# Editing an antibody against an ASCH domain protein

The surface this antibody Fv covers is a patch of helices, loops and a short stretch of strand, where leucine and tryptophan side chains lie among charged groups. It belongs to an ASCH domain-containing protein from Caulobacteraceae. All structures and changes in binding described here are computed predictions, not measurements.

Target, possibly one domain of the full protein: MVAYSFKPSFIPAIDAGTKRQTIRLPRKRHARAGEALQFFTGPRMKPVRIGAAVCVAAREVRLDFRAATVTIEDAMMIDELEDLNAFAIRDGFLPPEHLRATLWPWEYMSRWWLQTHPDHLLFTGVLIDWEETFVPAAREIAA

Starting antibody: VH: QVQLQQWGAGLLKPSETLSLTCGVYGESISDYYWSWVRQPPGKRLEWIGEIYRSGRTDYHPSLKSRVTISLDMSKNQFSLNLTSVTAADTAVYFCAREFGFGFHSLDPWGQGTLVTVSS VL: DIQMTQSPSFVSASVGDRVTITCRASQGKVRRLAWYQQKPGKAPKLVIYAINNLHSGVPSRFSGSGSGTEFTLTISSLQPEDFATYYCQHNHSDYSFGQGTKLEIK

Folding the sequences together gives this model.
Amino acid sequence: MVAYSFKPSFIPAIDAGTKRQTIRLPRKRHARAGEALQFFTGPRMKPVRIGAAVCVAAREVRLDFRAATVTIEDAMMIDELEDLNAFAIRDGFLPPEHLRATLWPWEYMSRWWLQTHPDHLLFTGVLIDWEETFVPAAREIAA
Amino acid sequence: QVQLQQWGAGLLKPSETLSLTCGVYGESISDYYWSWVRQPPGKRLEWIGEIYRSGRTDYHPSLKSRVTISLDMSKNQFSLNLTSVTAADTAVYFCAREFGFGFHSLDPWGQGTLVTVSS
Amino acid sequence: DIQMTQSPSFVSASVGDRVTITCRASQGKVRRLAWYQQKPGKAPKLVIYAINNLHSGVPSRFSGSGSGTEFTLTISSLQPEDFATYYCQHNHSDYSFGQGTKLEIK
Repeated sequence: MVAYSFKPSFIPAIDAGTKRQTIRLPRKRHARAGEALQFFTGPRMKPVRIGAAVCVAAREVRLDFRAATVTIEDAMMIDELEDLNAFAIRDGFLPPEHLRATLWPWEYMSRWWLQTHPDHLLFTGVLIDWEETFVPAAREIAA
Repeated sequence: QVQLQQWGAGLLKPSETLSLTCGVYGESISDYYWSWVRQPPGKRLEWIGEIYRSGRTDYHPSLKSRVTISLDMSKNQFSLNLTSVTAADTAVYFCAREFGFGFHSLDPWGQGTLVTVSS
Repeated sequence: DIQMTQSPSFVSASVGDRVTITCRASQGKVRRLAWYQQKPGKAPKLVIYAINNLHSGVPSRFSGSGSGTEFTLTISSLQPEDFATYYCQHNHSDYSFGQGTKLEIK
């Protein structure tokens, strides 16, 4: 069982099933295929449980924001606009409705990423994929 | 809407340094890549280089030894320096924003500055 | 280095005509290509990005297509304001431009 924390801004997309993956820094242990995932938000001392999922895959990923490419396992390269936008949406980067006419999902992801990691035009990490396995936790708002 | 306005000296002597500045209005310079492009009279467009908010640059190999692109975050501006100019550097110089973040499609462009290097 | 060659160099056509401009890369698979319109004394304007995506505010009579080394810009029904020089640009390595195609209206 592996826990992952998310910013509150991602909760709507996780709940809607449009966010189906997360990208994390390399560490000693990430989830493996078949493992249970527990999702949290809020401060480390007072985490709030969002729900649970099952890891479908955990793969090495490379993001290149200068070249606009995503490479998975050094074998699959995503570099077409439609595919980059789909990748960004799966990571939770569907722009707000009022921006969709003028802001690609890939651009939205790129700006957010580089605001969060200012000098990381090239990023190597782990892509954790849960697809449609997310089940929301019981929350204070019943029905 | 983003608007780009550019300025700098338009008449140079051989061996001088070309220096142009582009002001960005309506958006933060830190949100995009920014490029310089030139067009010699009657010739095709020629990409010079680009810069990102981290200060990271990439230059066309034929110009790399003479070109410097810089940012001024406090003024929301970026600049082009091209040293040791010759008549071959006579062109209209444009600044531009990179549209599509990493796709290097250019929109919008500055108004252009004709730089003439006397023979 | 990828060289971009446009054809034809000139097009003379009437209002209402369908016009096709071709851009050919010297090598490789070009997956990102832009088209620009430039009128005399003006900065270029982006028309098409990423091969076939119409830029915002560009009339729907413009379209882009192609793959590999051959790409086209099509104007389905030529208008007087379409008189300009058109440039393609690949967006992979040195970002080189084609030599241009001048579109003249009869």

Antibody residues are marked VH or VL, and unmarked residues are the target's. Numbering is sequential along each chain rather than by an antibody scheme.

At the start, VH Phe103 in CDR-H3 rests against Ala68, Leu81, Leu84 and Trp104, while VH Phe101 meets Ser110 and Leu114. VH Glu50 and VH Asp58 form salt bridges with Arg66, and VL Arg31 forms one with Asp79.

## Trial 1: VH positions 33, 52 and 58

VH Tyr33Gly, VH Tyr52Val and VH Asp58Ile are together predicted to be damaging. Beforehand, VH Tyr33 grazes Phe65, Arg66 and Leu121, VH Tyr52 lies against Leu114, and VH Asp58 pairs with Arg66. The variant cannot be placed reliably, so its contacts are unknown. Removing two rings and a charge plausibly leaves too little to hold this patch. The starting design remains the running best.

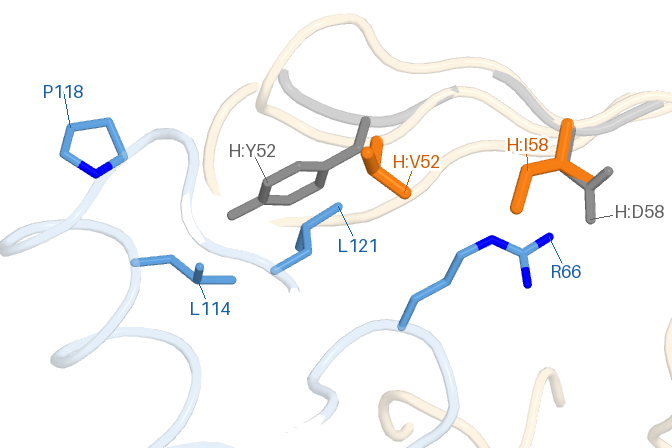
VH Asp58Ile and VH Tyr52Val are overlaid on the earlier pose near Arg66, Leu114 and Leu121, with old side chains gray, new ones orange and target residues blue. Here and below, any dashes link polar atoms that lie close in one sampled model; only those that persist from model to model count as bonds in the text.

## Trial 2: VL position 49

With VL Tyr49Thr, the modelled interface improves. The tyrosine, a framework residue next to CDR-L2, touches Leu81 and Trp104. Threonine keeps only Trp104, and VL Asn53 now settles against Leu81. A smaller side chain may let the neighbouring loop approach this hydrophobic patch. The variant becomes the running best.

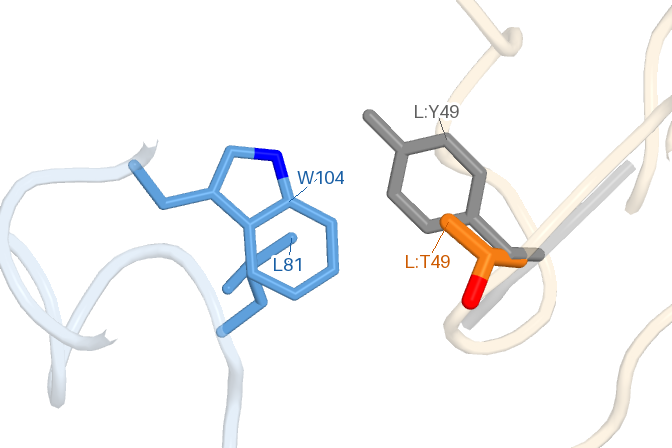
VL Tyr49Thr is shown beside Leu81 and Trp104.

## Trial 3: VH positions 52 and 104

VH Tyr52Leu with VH His104Asp is predicted to be tolerated, without a clear gain. VH Leu52 gives up Leu114 and only brushes Leu121. VH Asp104 replaces a hydrogen bond to the Arg66 backbone with a salt bridge to that residue, but VH Asp58 loses its own bridge. Elsewhere, VH Asp31 and VH Tyr32 gain hydrogen bonds to Gln115 and Glu107, respectively. Gains and losses seem to cancel, and neither edit is kept.

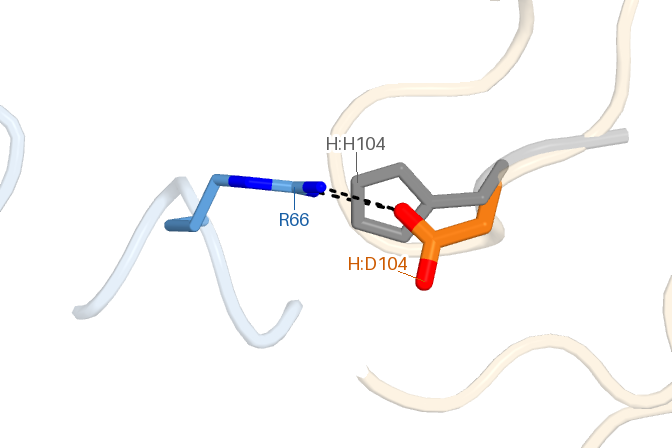
VH His104Asp appears with Arg66.

## Trial 4: VH positions 100 and 102, VL position 31

For VH Gly100Lys, VH Gly102Leu and VL Arg31Tyr, the predicted effect is negative. The antibody sits differently on the target. VH Gly102 lay lightly along Phe65 to Ala68, whereas the leucine meets Glu107, Ser110 and Arg111. VH Lys100 skims Arg66 instead of Trp104 and Glu107, and VL Tyr31 leaves Asp79 for Thr102 and Leu103. A bulkier CDR-H3 may no longer fit its original seat. The edits are dropped.

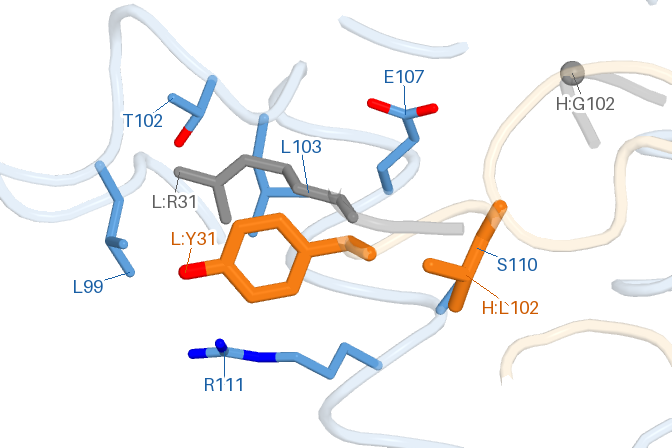
VL Arg31Tyr and VH Gly102Leu are shown near Thr102, Leu103, Glu107 and Arg111, with the old binder overlaid on the new pose.

## Trial 5: VH position 33, VL position 32

The pair VH Tyr33Phe and VL Arg32Lys is predicted to be advantageous. In CDR-H1, the tyrosine scarcely reaches Leu121, while phenylalanine presses against both Leu121 and Arg66. VH Tyr52 also gains contact with Leu121. VL Lys32 preserves the arginine's hydrogen bonds to the backbone of Ala67, Ala68 and Asp79. Closer packing around Leu121 is a plausible cause, though neither edit is isolated. Both enter the running best.

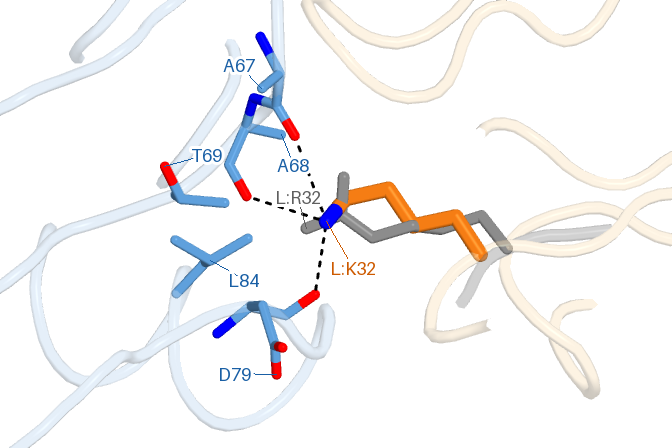
VL Arg32Lys is drawn with Ala67, Ala68 and Asp79.

## Trial 6: VH positions 32 and 33, VL position 32

After VH Tyr32Phe, VH Phe33Leu and VL Lys32Asp, the modelled interface deteriorates sharply. No dependable pose emerges, so only the old contacts offer clues. VH Tyr32 hydrogen-bonds to Arg111, and phenylalanine lacks its hydroxyl. VH Leu33 lacks the ring that lay against Arg66 and Leu121. VL Asp32 cannot donate the lysine's hydrogen bonds to the target backbone and may repel Asp79. The running best stands.

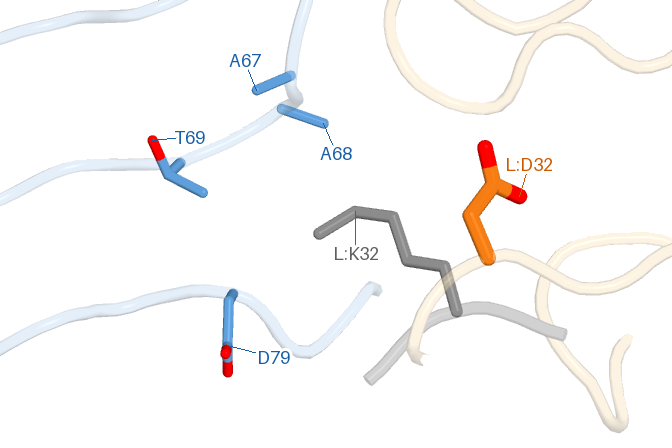
VL Lys32Asp is shown with Ala67, Ala68, Thr69 and Asp79.

## Trial 7: VH position 56

The predicted effect of VH Arg56Asp is about neutral. This CDR-H2 arginine sits close to the like charge of Arg66, while aspartate rests against Leu121. However, Arg66 loses its salt bridge with VH Asp58 and its hydrogen bond with VL Tyr95. Those losses may offset any relief from repulsion, and the edit is not kept.

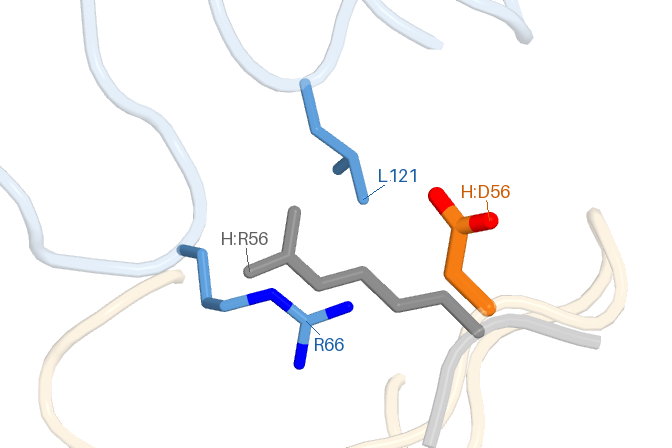
VH Arg56Asp appears alongside Arg66 and Leu121.

## Trial 8: VH position 56, VL positions 31 and 53

VH Arg56Ile, VL Arg31Lys and VL Asn53Tyr have a positive predicted effect. Isoleucine removes the positive charge near Arg66 and fits against Asp119 and Leu121. Nearby, VH Ser54 now touches Pro118 and hydrogen-bonds to its backbone. VL Tyr53 spans Leu81 and Trp104, where asparagine reached only Leu81. VL Lys31 stays against Asp79 without the salt bridge.

Added nonpolar contact in both chains may outweigh that loss and some lost contact with Arg66, but no single edit can take the credit. All three join the running best.

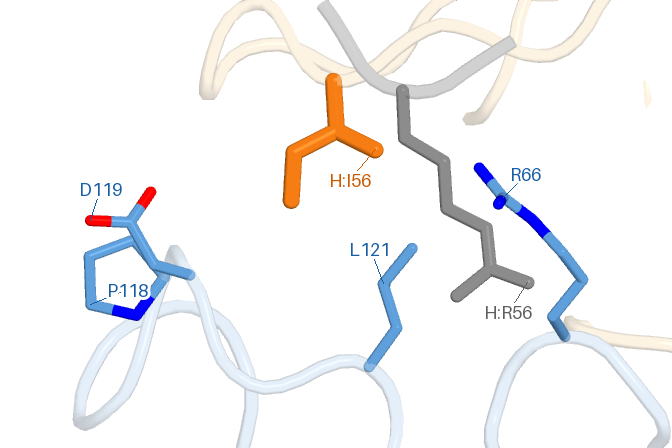
VH Arg56Ile is shown among Arg66, Pro118, Asp119 and Leu121.

## Trial 9: VH positions 102 and 103, VL position 49

Combining VH Gly102Ser, VH Phe103Arg and VL Thr49Val is predicted to be severely damaging. VH Phe103 occupies a pocket formed by Ala68, Leu81, Leu84, Trp104 and Trp106. Of these, arginine retains only Trp104, and it pairs with Glu107. VH Ser102 trades a backbone hydrogen bond with Phe65 for contacts with Trp104 and Glu107, while VL Val49 loses steady contact with the target. The new polar bonds apparently cannot make up for the vacated pocket. None of the edits is carried forward.

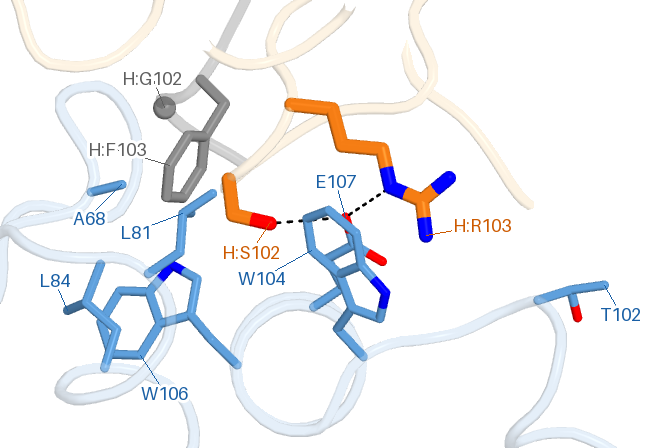
VH Phe103Arg and VH Gly102Ser are drawn with Leu81, Leu84, Trp104, Trp106 and Glu107.

## Trial 10: VH position 53, VL positions 31 and 95

With VH Arg53Ile, VL Lys31Tyr and VL Tyr95Lys, the modelled interface deteriorates. VH Arg53 hydrogen-bonds to the Leu114 backbone and leans on Gln115, and isoleucine does neither. VL Tyr31 still touches Asp79, but VL Lys95 loses the tyrosine's faint contact with Arg66. The bond from VH His104 to the Arg66 backbone also disappears. Lost backbone bonds are a likely cost, and the running best is unchanged.

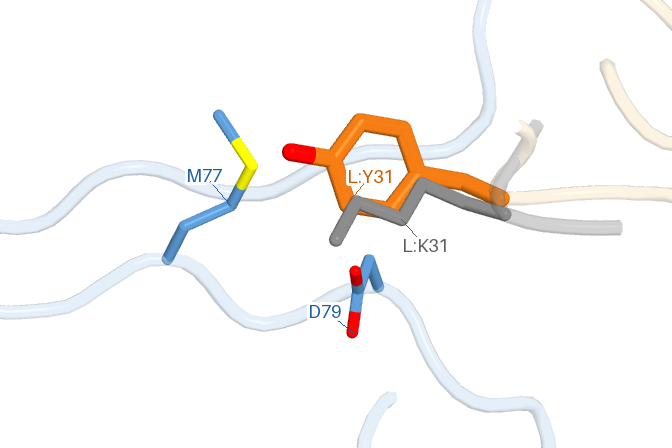
VL Lys31Tyr is shown near Met77 and Asp79.

## Trial 11: VH positions 52, 53 and 101

VH Tyr52Glu, VH Arg53Pro and VH Phe101Leu have a negative predicted effect. VH Glu52 exchanges Leu114 for a salt bridge with Arg66. VH Pro53 touches Leu114 but cannot donate a hydrogen bond, and VH Ser54 lets go of Pro118. VH Phe101 bonds through its backbone to Trp106 and covers Glu107, Ser110, Arg111 and Leu114, whereas leucine meets just Phe65 and Ser110. Thinner coverage of this helix and a disturbed CDR-H2 could both contribute. The edits are discarded.

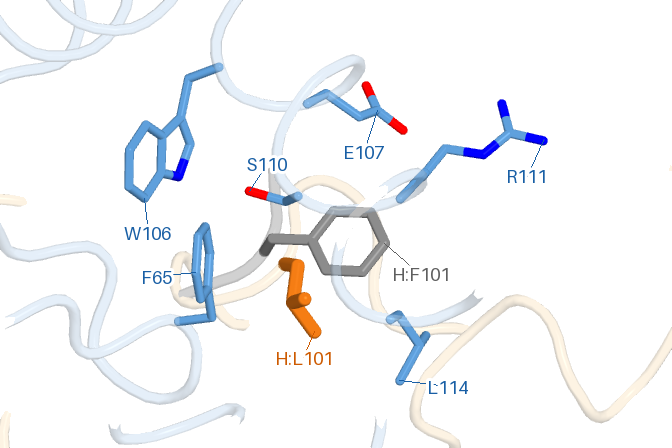
VH Phe101Leu appears with Phe65, Trp106, Ser110 and Leu114.

## Trial 12: VH position 102

On its own, VH Gly102Leu is predicted to be highly damaging. Leucine touches Phe65, but the glycine's backbone-to-backbone hydrogen bond with that residue is gone. The disruption spreads: VH Phe101 loses its bond to Trp106, VH Phe103 its contact with Leu84, and VH Tyr32 its bond to Arg111. Glycine probably lets CDR-H3 lie closer to the target than a side chain allows. The running best keeps it.

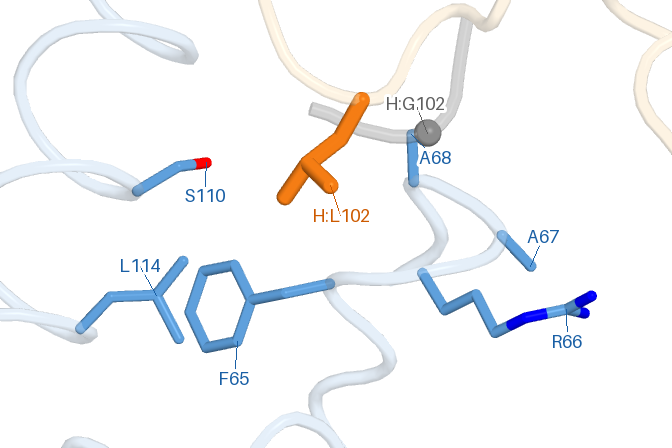
VH Gly102Leu is shown with Phe65, Arg66, Ala67 and Ala68.

## Trial 13: VH positions 31 and 103

For VH Asp31Arg with VH Phe103Leu, the predicted effect is strongly negative. At VH position 31, both old and new side chains merely graze Arg111. VH Leu103 holds Leu81 and Trp104 but loses Ala68, Leu84 and Trp106. This suggests that the pocket needs a large ring as well as hydrophobic character, although the accompanying charge reversal may also matter. Neither edit is retained.

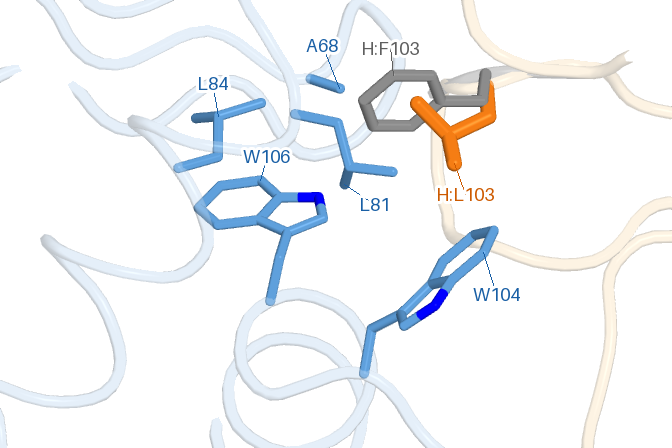
VH Phe103Leu is drawn among Ala68, Leu81, Leu84, Trp104 and Trp106.

## Trial 14: VH position 33

VH Phe33Gln is predicted to be tolerated, leaving binding about level. Glutamine gives up the ring's contact with Leu121 and only brushes Leu114. VH Tyr52 shifts from Leu114 to Leu121, perhaps compensating, while VH Phe103 loses touch with Trp106. The edit is not adopted.

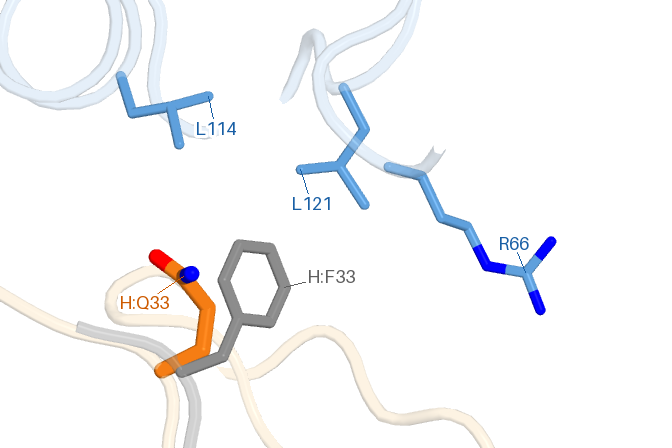
VH Phe33Gln is shown near Arg66, Leu114 and Leu121.

## The final design

The overall best is the design from trial 8. It carries VH Tyr33Phe, VH Arg56Ile, VL Arg31Lys, VL Arg32Lys, VL Tyr49Thr and VL Asn53Tyr. Its interface is modelled with confidence and is predicted to be far better than the starting one.

Final sequence: VH: QVQLQQWGAGLLKPSETLSLTCGVYGESISDYFWSWVRQPPGKRLEWIGEIYRSGITDYHPSLKSRVTISLDMSKNQFSLNLTSVTAADTAVYFCAREFGFGFHSLDPWGQGTLVTVSS VL: DIQMTQSPSFVSASVGDRVTITCRASQGKVKKLAWYQQKPGKAPKLVITAINYLHSGVPSRFSGSGSGTEFTLTISSLQPEDFATYYCQHNHSDYSFGQGTKLEIK

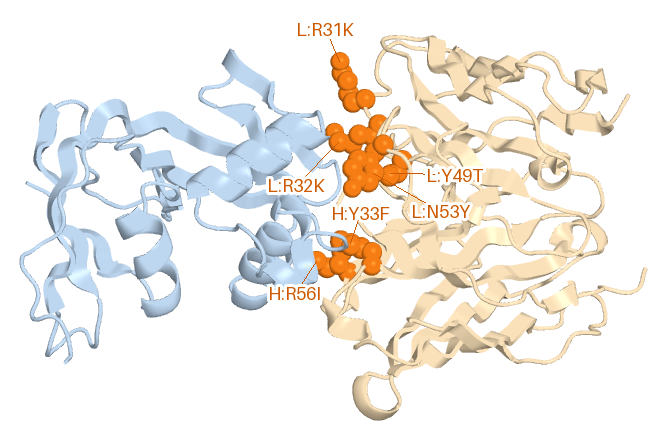
The whole final complex shows the target in pale blue, the binder in pale orange and the side chains that differ from the start as orange spheres.

## What this target wants

The predictions favor an intact CDR-H3 core: aromatic VH Phe101 along the helix bearing Ser110, VH Gly102 against the Phe65 backbone, and VH Phe103 in the leucine and tryptophan pocket. The evidence is most direct for the glycine, which is edited alone.

Around that core, they favor hydrogen-bonding side chains, with VH Tyr32 reaching Arg111, and VH Arg53 and VL Lys32 reaching the target backbone. Acidic VH Glu50 pairs with Arg66. Near Leu81 and Trp104, compact VL Thr49 is preferred to tyrosine. Aromatic VL Tyr53 on that patch and nonpolar VH Ile56 by Leu121 are favored as part of a combination, while VH position 33 accepts phenylalanine or glutamine.

The predictions argue against bulk at VH position 102 and, less directly, against a smaller or charged residue at VH position 103 or an acid at VL position 32. They also discourage trading packing or backbone hydrogen bonds for a new salt bridge.